Student: The target is a DUF192 domain-containing protein from Actinomycetota: MREVRIVNLTRDSVLAEKAAVAETPGSRRRGLLGTDCLETGGGLLILPCRQVHTFGMRYPIDVVFVDESWAVRRVSHNMKPGRLGALVLSSRAVIELPAGRAMDTQTQAGDILDALPVRGRR

The starting nanobody, numbered sequentially along its chain, is: QVQLVETGGGLVQAGGSLRLSCAASGNTSGIIGMGWYRQAPGKQRELVAAISSDGEIYYADSVQGRFTISRDNAKNAVYLQMNSLTPEDTAVYFCNALVFDPRSHAAQIDYWGQGTQVTVSS

Predicted structure:
Amino acid sequence: MREVRIVNLTRDSVLAEKAAVAETPGSRRRGLLGTDCLETGGGLLILPCRQVHTFGMRYPIDVVFVDESWAVRRVSHNMKPGRLGALVLSSRAVIELPAGRAMDTQTQAGDILDALPVRGRR
Amino acid sequence: QVQLVETGGGLVQAGGSLRLSCAASGNTSGIIGMGWYRQAPGKQRELVAAISSDGEIYYADSVQGRFTISRDNAKNAVYLQMNSLTPEDTAVYFCNALVFDPRSHAAQIDYWGQGTQVTVSS
């Protein structure tokens, strides 16, 4: 699975240093299922995606919805296991992060994000 | 499995109106949203308008105020009233249905119609 660095251009902050990209039917179906945690600085970018659920998950996450322009349409903070998430009609992709990360970066609706190459050697 | 059939496309002069219809059949009980996308030659398919089963509505900026989406839940149908048409609206218009998939972390499956051509002459 390829990896990207996800940044919040509006806040000049980093949401994930190394997010996996779920862009195949199989990877979108699996998501984070069967994992025990997201690593610090980790995440999952799911595309296309307009809704997720956490049935069968073992830990809470933050869920960030972005449209075709990488504008944040919605942030679901601390989404606990066993929940059905919001359906966001305009969403192109969903970014899943360790719970609390979106708040720590002050990420909110209207912010512009970007997916960049993972930072290698300086 | 969901089948979608579009009707109502055609040729119209600039400033004119068309009404697109889309009927869903098959296993429709899991539909959580329906909408319209369009694809002009050489361009990517873009979301035009969508409506959720909750009645939430989205419009692309380029059509806001000119297009109206509506649905008939009893008929599992969605409609797009297109007014004040311009040549930039020329495209194949595709009906889309979102079906909830509880077995998948990305909690939806997209179904697509065959498309209907809308051509706006100047």
């Amino acid at each position: 699975m390829r990896e990207v660095r996800i940044v919040n251009l509006t806040r000049d902050s980093v949401l994930a240093e190394k997010a996996a990209v779920a862009e195949t039917p199989g990877s979108r179906r699996r998501g984070l299922l069967g994992t025990d945690c997201l690593e610090t600085g980790g995440g999952l970018l799911i595309l296309p995606c307009r809704q997720v659920h956490t049935f069968g998950m073992r830990y809470p996450i933050d869920v960030v919805f972005v449209d075709e322009s990488w504008a944040v349409r919605r942030v679901s903070h601390n989404m606990k296991p066993g929940r059905l998430g919001a359906l966001v009609l305009s969403s192109r992709a969903v970014i899943e992060l360790p719970a609390g990360r979106a708040m720590d970066t002050q990420t909110q609706a209207g912010d512009i994000l970007d997916a960049l190459p993972v930072r290698g050697r300086r | 499995q969901v089948q979608l059939v579009e009707t109502g496309g055609g040729l119209v002069q600039a400033g004119g109106s068309l009404r697109l219809s889309c009927a869903a059949s098959g296993n429709t009980s899991g539909i959580i949203g329906m909408g319209w996308y369009r694809q002009a030659p050489g361009k990517q398919r873009e979301l035009v308008a969508a409506i959720s089963s909750d009645g939430e509505i989205y419009y692309a900026d380029s059509v806001q105020g000119r297009f109206t989406i509506s649905r008939d839940n009893a008929k599992n149908a969605v409609y797009l009233q297109m007014n004040s048409l311009t040549p930039e609206d020329t495209a194949v218009y595709f009906c889309n249905a979102l079906v909830f998939d509880p077995r998948s972390h990305a909690a939806q499956i997209d179904y697509w119609g065959q498309g209907t051509q809308v051509t706006v002459s100047s």

Tutor: All structures here, and all verdicts on whether binding rises, falls or holds, are computed rather than measured.

Student: The binder's Gly33, in CDR1, has no steady contact with the target. Is Gly33Ala predicted to be a gain, a loss or neutral?

Tutor: Neutral, so the starting design remains our reference. The new methyl group only grazes the target's Leu87 and Leu89, probably too lightly to matter. Elsewhere, the binder's Gln108 settles against target Gln51, but its Tyr37 loses a hydrogen bond to target Arg50 and its His105 leaves target Val52.

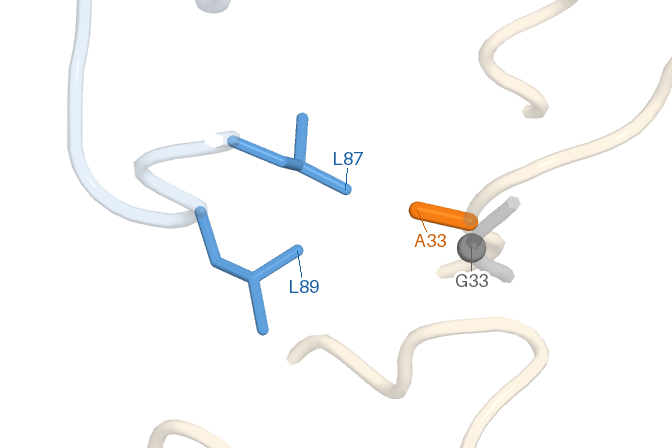
Gly33Ala beside target Leu87 and Leu89, with the old side chain gray, the new one orange and target residues blue. Here and below, any dashes link polar atoms that lie close in one sampled model; the text follows the consensus of the predictions, so the two can differ.

Student: What is the predicted impact of Gly30Ser/Gly33Ala/Tyr58His/Ile109Gln? Of these, only Tyr58 in CDR2 has steady contacts, resting on target Leu89 and Ser90.

Tutor: Computed binding strength increases, and this mutant becomes the reference. His58 keeps both contacts, Ala33 is as before, and Ser30 and Gln109 find no lasting partner. The additions lie elsewhere: the binder's Glu56 meets target Leu89, Ala107 meets target His53, and Gln108 hydrogen-bonds to the backbone of target Arg50. The fit may have shifted subtly, but no single mutation can be credited.

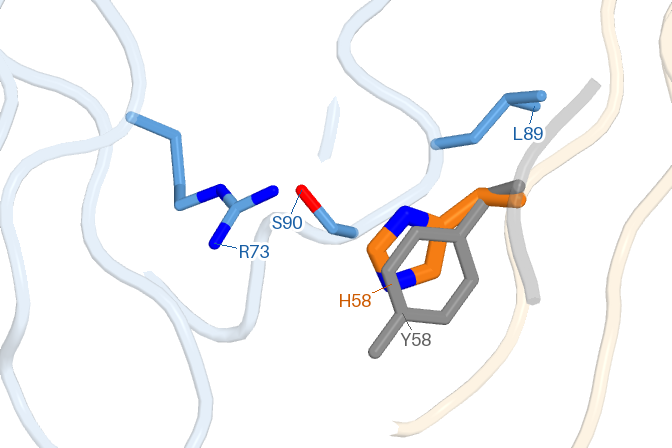
Tyr58His with target Arg73, Leu89 and Ser90.

Student: His58 lies on target Leu89 and Ser90. In CDR3, Asp101 brushes target His53, while Gln108 touches target Cys49 and hydrogen-bonds to the backbone of Arg50 and Gln51. Does His58Tyr/Asp101Arg/Gln108Asp outperform the reference?

Tutor: Yes, by a large predicted margin, and it is our new reference. Asp108 keeps the glutamine's contacts and adds packing and a salt bridge with target Arg50. Tyr58 and Arg101 touch what their predecessors did. The binder's Ala107 trades its contact with target His53 for a backbone hydrogen bond with Gln51, and Asn96 loses a hydrogen bond to target Arg50. The new charge pair is a plausible cause, though it isn't isolated.

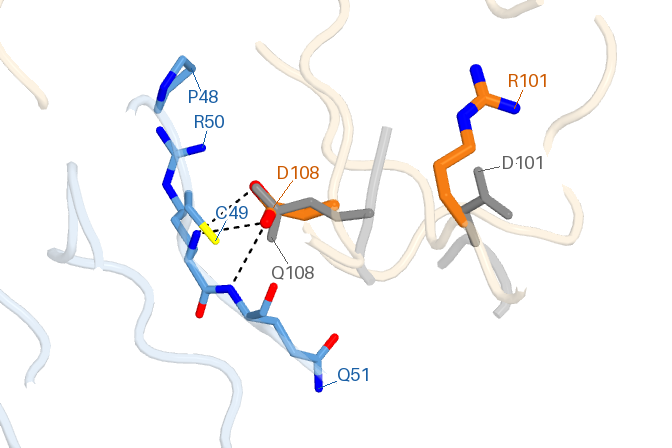
Gln108Asp and Asp101Arg with target Pro48, Cys49, Arg50 and Gln51.

Student: Does Tyr58Asp/Asn96Trp/Ser104Tyr/Ala107Leu make the binder stickier? Tyr58 covers target Leu89 and Ser90, and Asn96 now has no steady partner. Ser104 touches target Arg29 and hydrogen-bonds through backbone to His53, while Ala107 pairs backbones with target Gln51 and nestles against Val52.

Tutor: No, it is predicted to be far less sticky, and we keep the reference. No reliable binding arrangement emerges, so there are no new contacts to read. Larger side chains at 104 and 107 may crowd a close-fitting loop, and aspartate is a poor cover for leucine.

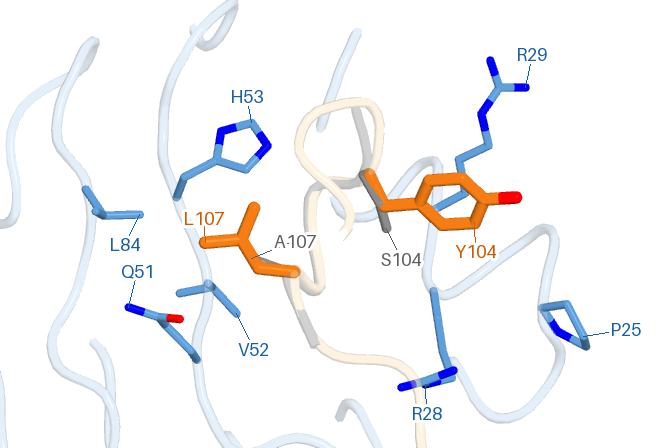
Ala107Leu and Ser104Tyr amid target Arg28, Arg29, Gln51, Val52 and His53.

Student: Asp110 in CDR3 forms a salt bridge with target Arg50. Does Asp110Tyr raise, lower or preserve binding?

Tutor: It lowers predicted binding sharply, leaving the binder's placement uncertain. Tyrosine is bulky and uncharged, so it cannot replace the salt bridge. As a lone mutation, it suggests that this second acid beside target Arg50 matters even with Asp108 present.

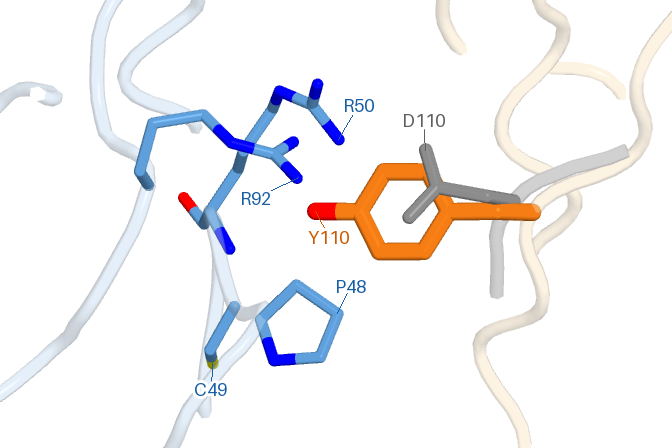
Asp110Tyr laid onto the reference's pose, near target Pro48, Cys49, Arg50 and Arg92.

Student: How would you label Ala50Tyr/Ala106Thr/Ala107His? The binder's Ala50, in CDR2, touches target Leu89. Ala106 lies against target Arg28 and Ala107 against Gln51 and Val52, each also making a backbone hydrogen bond.

Tutor: A large predicted loss, without a dependable model of the complex. Three small side chains grow at once. Where backbones approach closely enough to bond, there may be little spare room, though any of the three could be responsible.

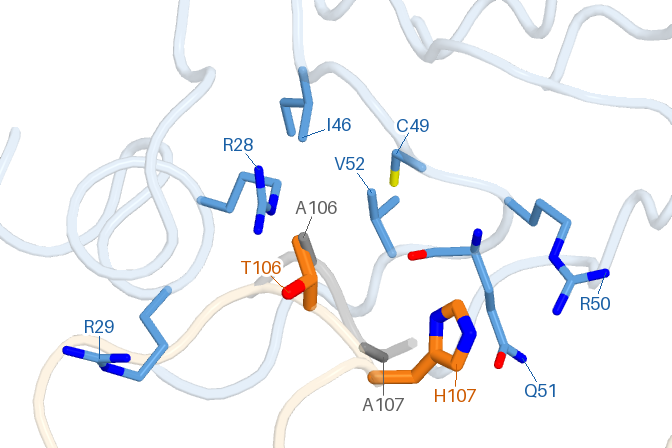
Ala106Thr and Ala107His among target Arg28, Arg29, Ile46, Cys49, Gln51 and Val52.

Student: What happens to binding strength with Ser52Gly/Tyr58Met/Ser104Asn/Asp108Leu? Ser52 and Tyr58 both touch target Leu89, Ser104 sits by target Arg29 and His53, and Asp108 grips target Arg50 and Gln51.

Tutor: It decreases greatly in the prediction, and the binder finds no convincing position. Leucine's side chain can offer neither the hydrogen bonds nor the charge of Asp108, and glycine removes a side chain from beside target Leu89. Both are reasonable suspects among the four changes.

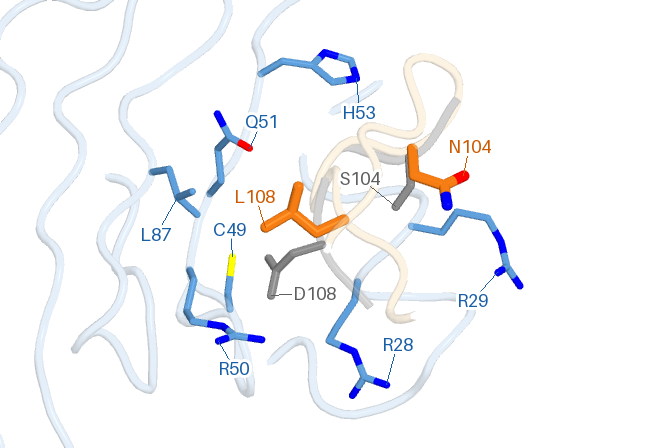
Asp108Leu and Ser104Asn near target Arg28, Arg29, Cys49, Arg50, Gln51 and His53.

Student: Does Asp108Pro alone outperform the reference? That aspartate touches target Cys49, bonds to the backbone of Arg50 and Gln51, and pairs with Arg50's charge.

Tutor: No, it is predicted to underperform badly, with no trustworthy docked structure. Proline lacks a polar side chain and restricts the backbone. Since the earlier glutamine supported binding in the models, the damage probably goes beyond lost charge to lost hydrogen bonds or loop shape.

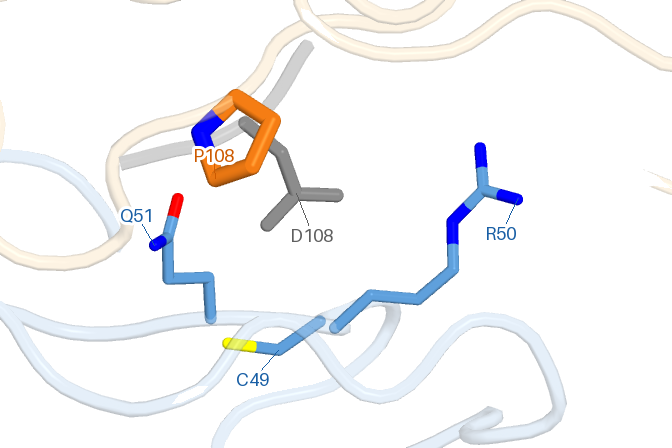
Asp108Pro beside target Cys49, Arg50 and Gln51.

Student: Is the binder stickier with Ala50Phe/Leu98Tyr/Asp110Asn? Its Ala50 touches target Leu89, while Leu98 leans on target Arg50 and Asp110 salt-bridges to it.

Tutor: No, much less sticky by the calculation, and how it would sit is unclear. Asparagine keeps roughly the shape of aspartate without the charge, which fits the idea that 110 needs an acid. However, the two new aromatic rings could also be obstructing the fit.

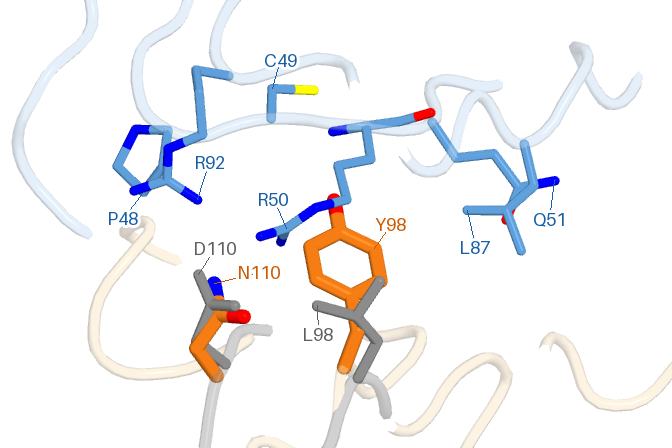
Leu98Tyr and Asp110Asn laid onto the reference's pose, near target Cys49, Arg50, Gln51 and Leu87.

Student: Does Ile57Leu/Leu98Asp/Arg103Leu/Asp108Glu raise, lower or preserve binding? Ile57 skims target Leu89 and Arg103 skims target Arg29, while Leu98 and Asp108 both engage target Arg50.

Tutor: It lowers modelled binding steeply. Asp98 does form a salt bridge with target Arg50, but Glu108 holds no steady contact and Asp110 loses its own bridge. Leu57 and Leu103 touch the target only lightly. Apparently, placement of the acids matters: glutamate may be too long here, or Asp98 may draw the arginine away from its former partners.

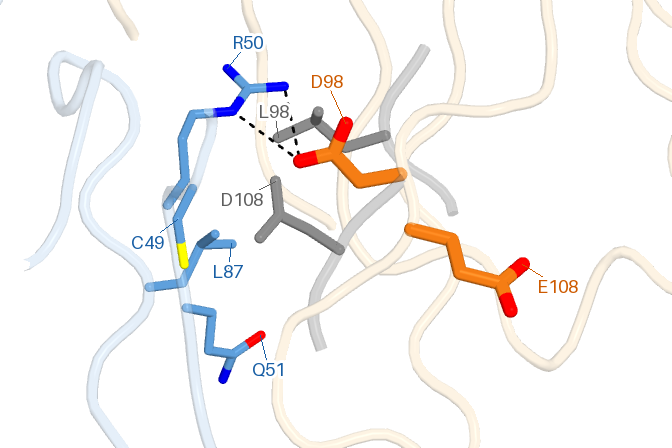
Asp108Glu and Leu98Asp with target Cys49, Arg50, Gln51 and Leu87.

Student: Is Ala106Thr by itself a gain, a loss or neutral? The alanine rests on target Arg28, and their backbones share a hydrogen bond.

Tutor: A large computed loss. Thr106 still touches Arg28 and also reaches target Ile46 and Cys49, but the backbone hydrogen bond is gone. The branched side chain probably pushes the loop out of alignment, so touching more residues doesn't help. This mutation could have been enough to sink the earlier triple mutant containing it.

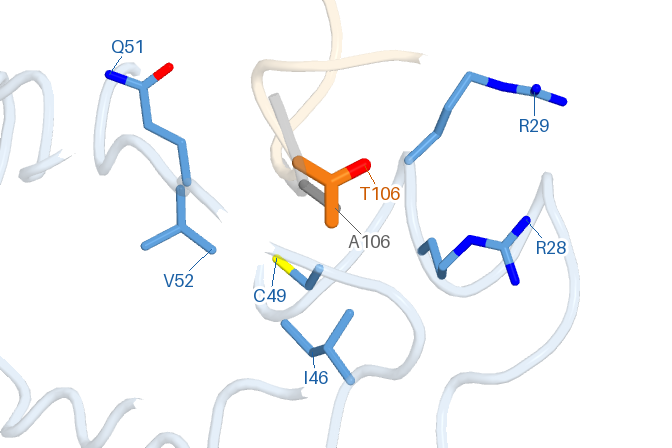
Ala106Thr among target Arg28, Arg29, Ile46, Cys49, Gln51 and Val52.

Student: The binder's Arg101 makes only glancing contact with target His53. What effect does Arg101Pro have?

Tutor: Predicted binding strength decreases heavily, and no credible complex forms. So faint a contact doesn't explain that. Both aspartate and arginine have been accommodated here, so I suspect proline's constraint on the backbone distorts CDR3.

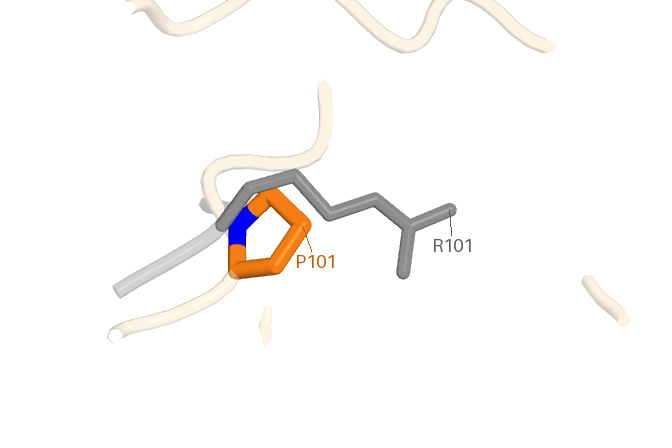
Arg101Pro, with no target residue close enough to be drawn.

Student: Does Ile32Val/Ser104Phe/Ala107Leu beat the reference? Ile32 in CDR1 rests on target Leu87, Ser104 adjoins target Arg29 and His53, and Ala107 adjoins target Gln51 and Val52.

Tutor: No, it is predicted to fall far short, with the binding geometry unresolved. Valine may reach Leu87 less well, and this again puts an aromatic ring at 104 and leucine at 107. Crowding is plausible, although neither enlargement is tested alone.

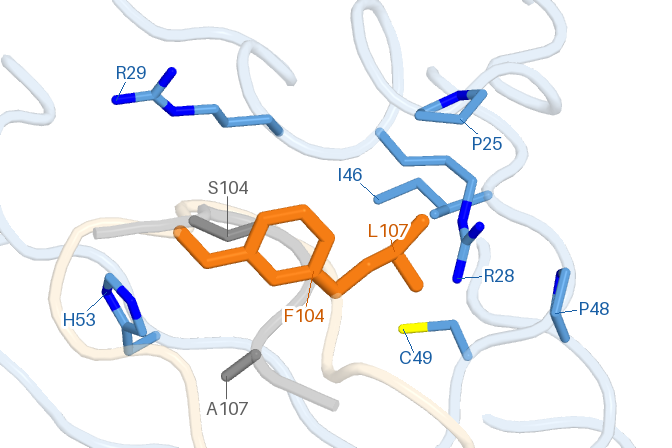
Ala107Leu and Ser104Phe near target Pro25, Arg28, Arg29, Ile46, Cys49 and His53.

Student: Would Ala50Tyr/Ser104Ile/Asp110Ile be stickier? The original residues contact the target at Leu89, at Arg29 and His53, and at Arg50, respectively.

Tutor: No, it is expected to be far less sticky, and its docking is unreliable. Isoleucine at 110 removes the acid that seems to be needed there, which might suffice. The added bulk at 50 and 104 can't be judged separately.

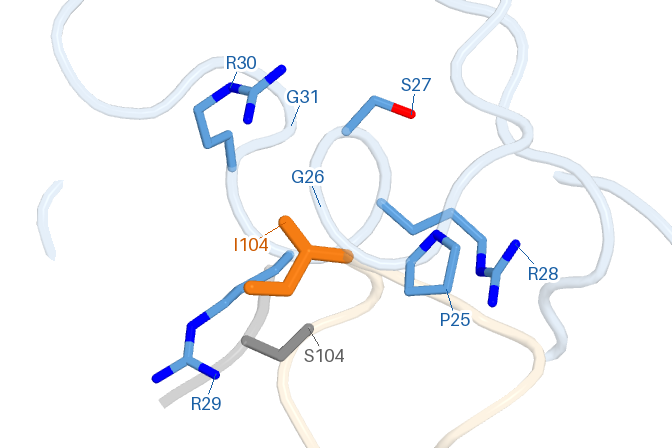
Ser104Ile laid onto the reference's pose, beside the target stretch from Pro25 to Gly31.

Student: Which way does Pro102Gly/Asp108Pro/Gln109Val move binding? Pro102's backbone hydrogen-bonds to target His53, Asp108 holds target Arg50 and Gln51, and Gln109 just grazes target Arg28.

Tutor: It lowers it greatly in the prediction, with no well-defined complex. Asp108Pro does that on its own, so we learn little about the other two mutations, except that they don't rescue it.

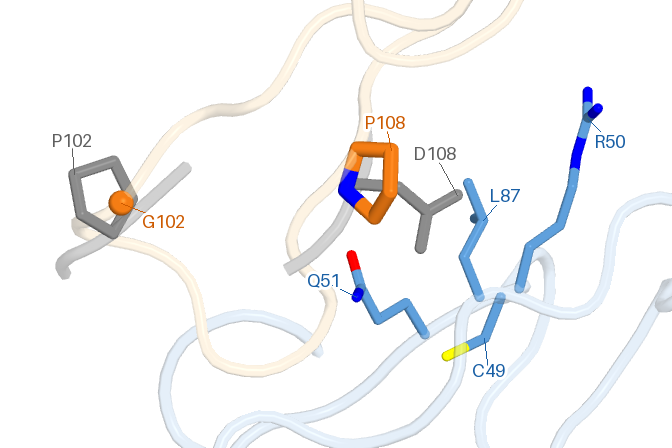
Asp108Pro and Pro102Gly with target Cys49, Arg50, Gln51 and Leu87.

Student: How would you label Pro102Arg? The proline's contact is that backbone hydrogen bond to target His53.

Tutor: A predicted gain, and it becomes the reference. Arg102 keeps the same hydrogen bond and adds no steady contact of its own, so the contacts don't explain the improvement. Releasing proline's constraint might let the loop settle better, but that is conjecture.

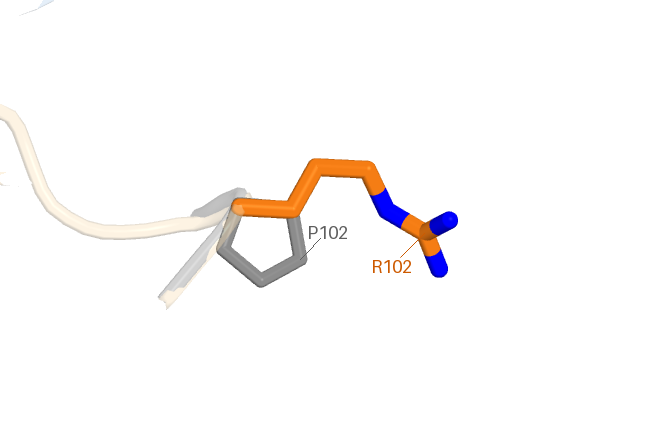
Pro102Arg, with no target residue near enough to be shown.

Student: Which design is best overall?

Tutor: That last mutant, which is predicted to bind far better than the start and has a confidently modelled interface. It carries Gly30Ser/Gly33Ala/Asp101Arg/Pro102Arg/Gln108Asp/Ile109Gln, with Tyr58 restored: QVQLVETGGGLVQAGGSLRLSCAASGNTSSIIAMGWYRQAPGKQRELVAAISSDGEIYYADSVQGRFTISRDNAKNAVYLQMNSLTPEDTAVYFCNALVFRRRSHAADQDYWGQGTQVTVSS

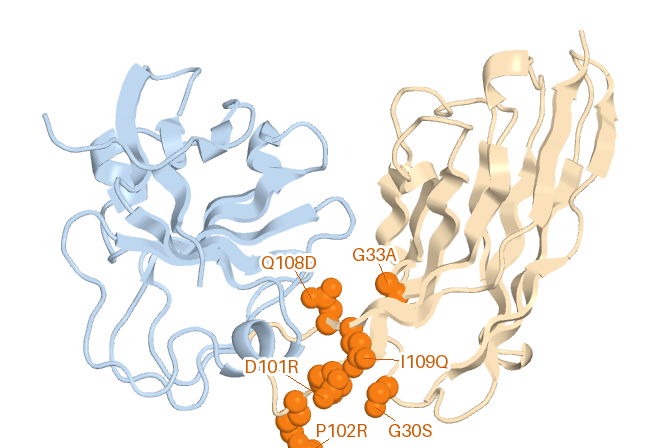
The whole final complex, with the target pale blue, the binder pale orange and side chains that differ from the start as orange spheres.

Student: So what does this target want from a binder?

Tutor: The predictions favor a CDR3 that lies close along target Arg28 to Arg29 and Gln51 to His53, held by backbone hydrogen bonds. The binder's His105, never mutated, is central and also bonds to target Glu96. Small residues surround it: alanine at 106 has direct support, while Ser104 and Ala107 are supported only by combined mutants.

They also favor aspartates at 108 and 110 facing target Arg50, with Leu98 and framework Tyr37 alongside. On the target's hydrophobic patch, the binder's Phe100 covers Leu84, Ile32 covers Leu87, and Ala50, Ser52, Glu56 and Tyr58 surround Leu89. Arginine is preferred to proline at 102.

The models argue against proline at 101 or 108, losing or relocating the two acids, and branching at 106. With less certainty, they also disfavor bulk at 50, 104 and 107.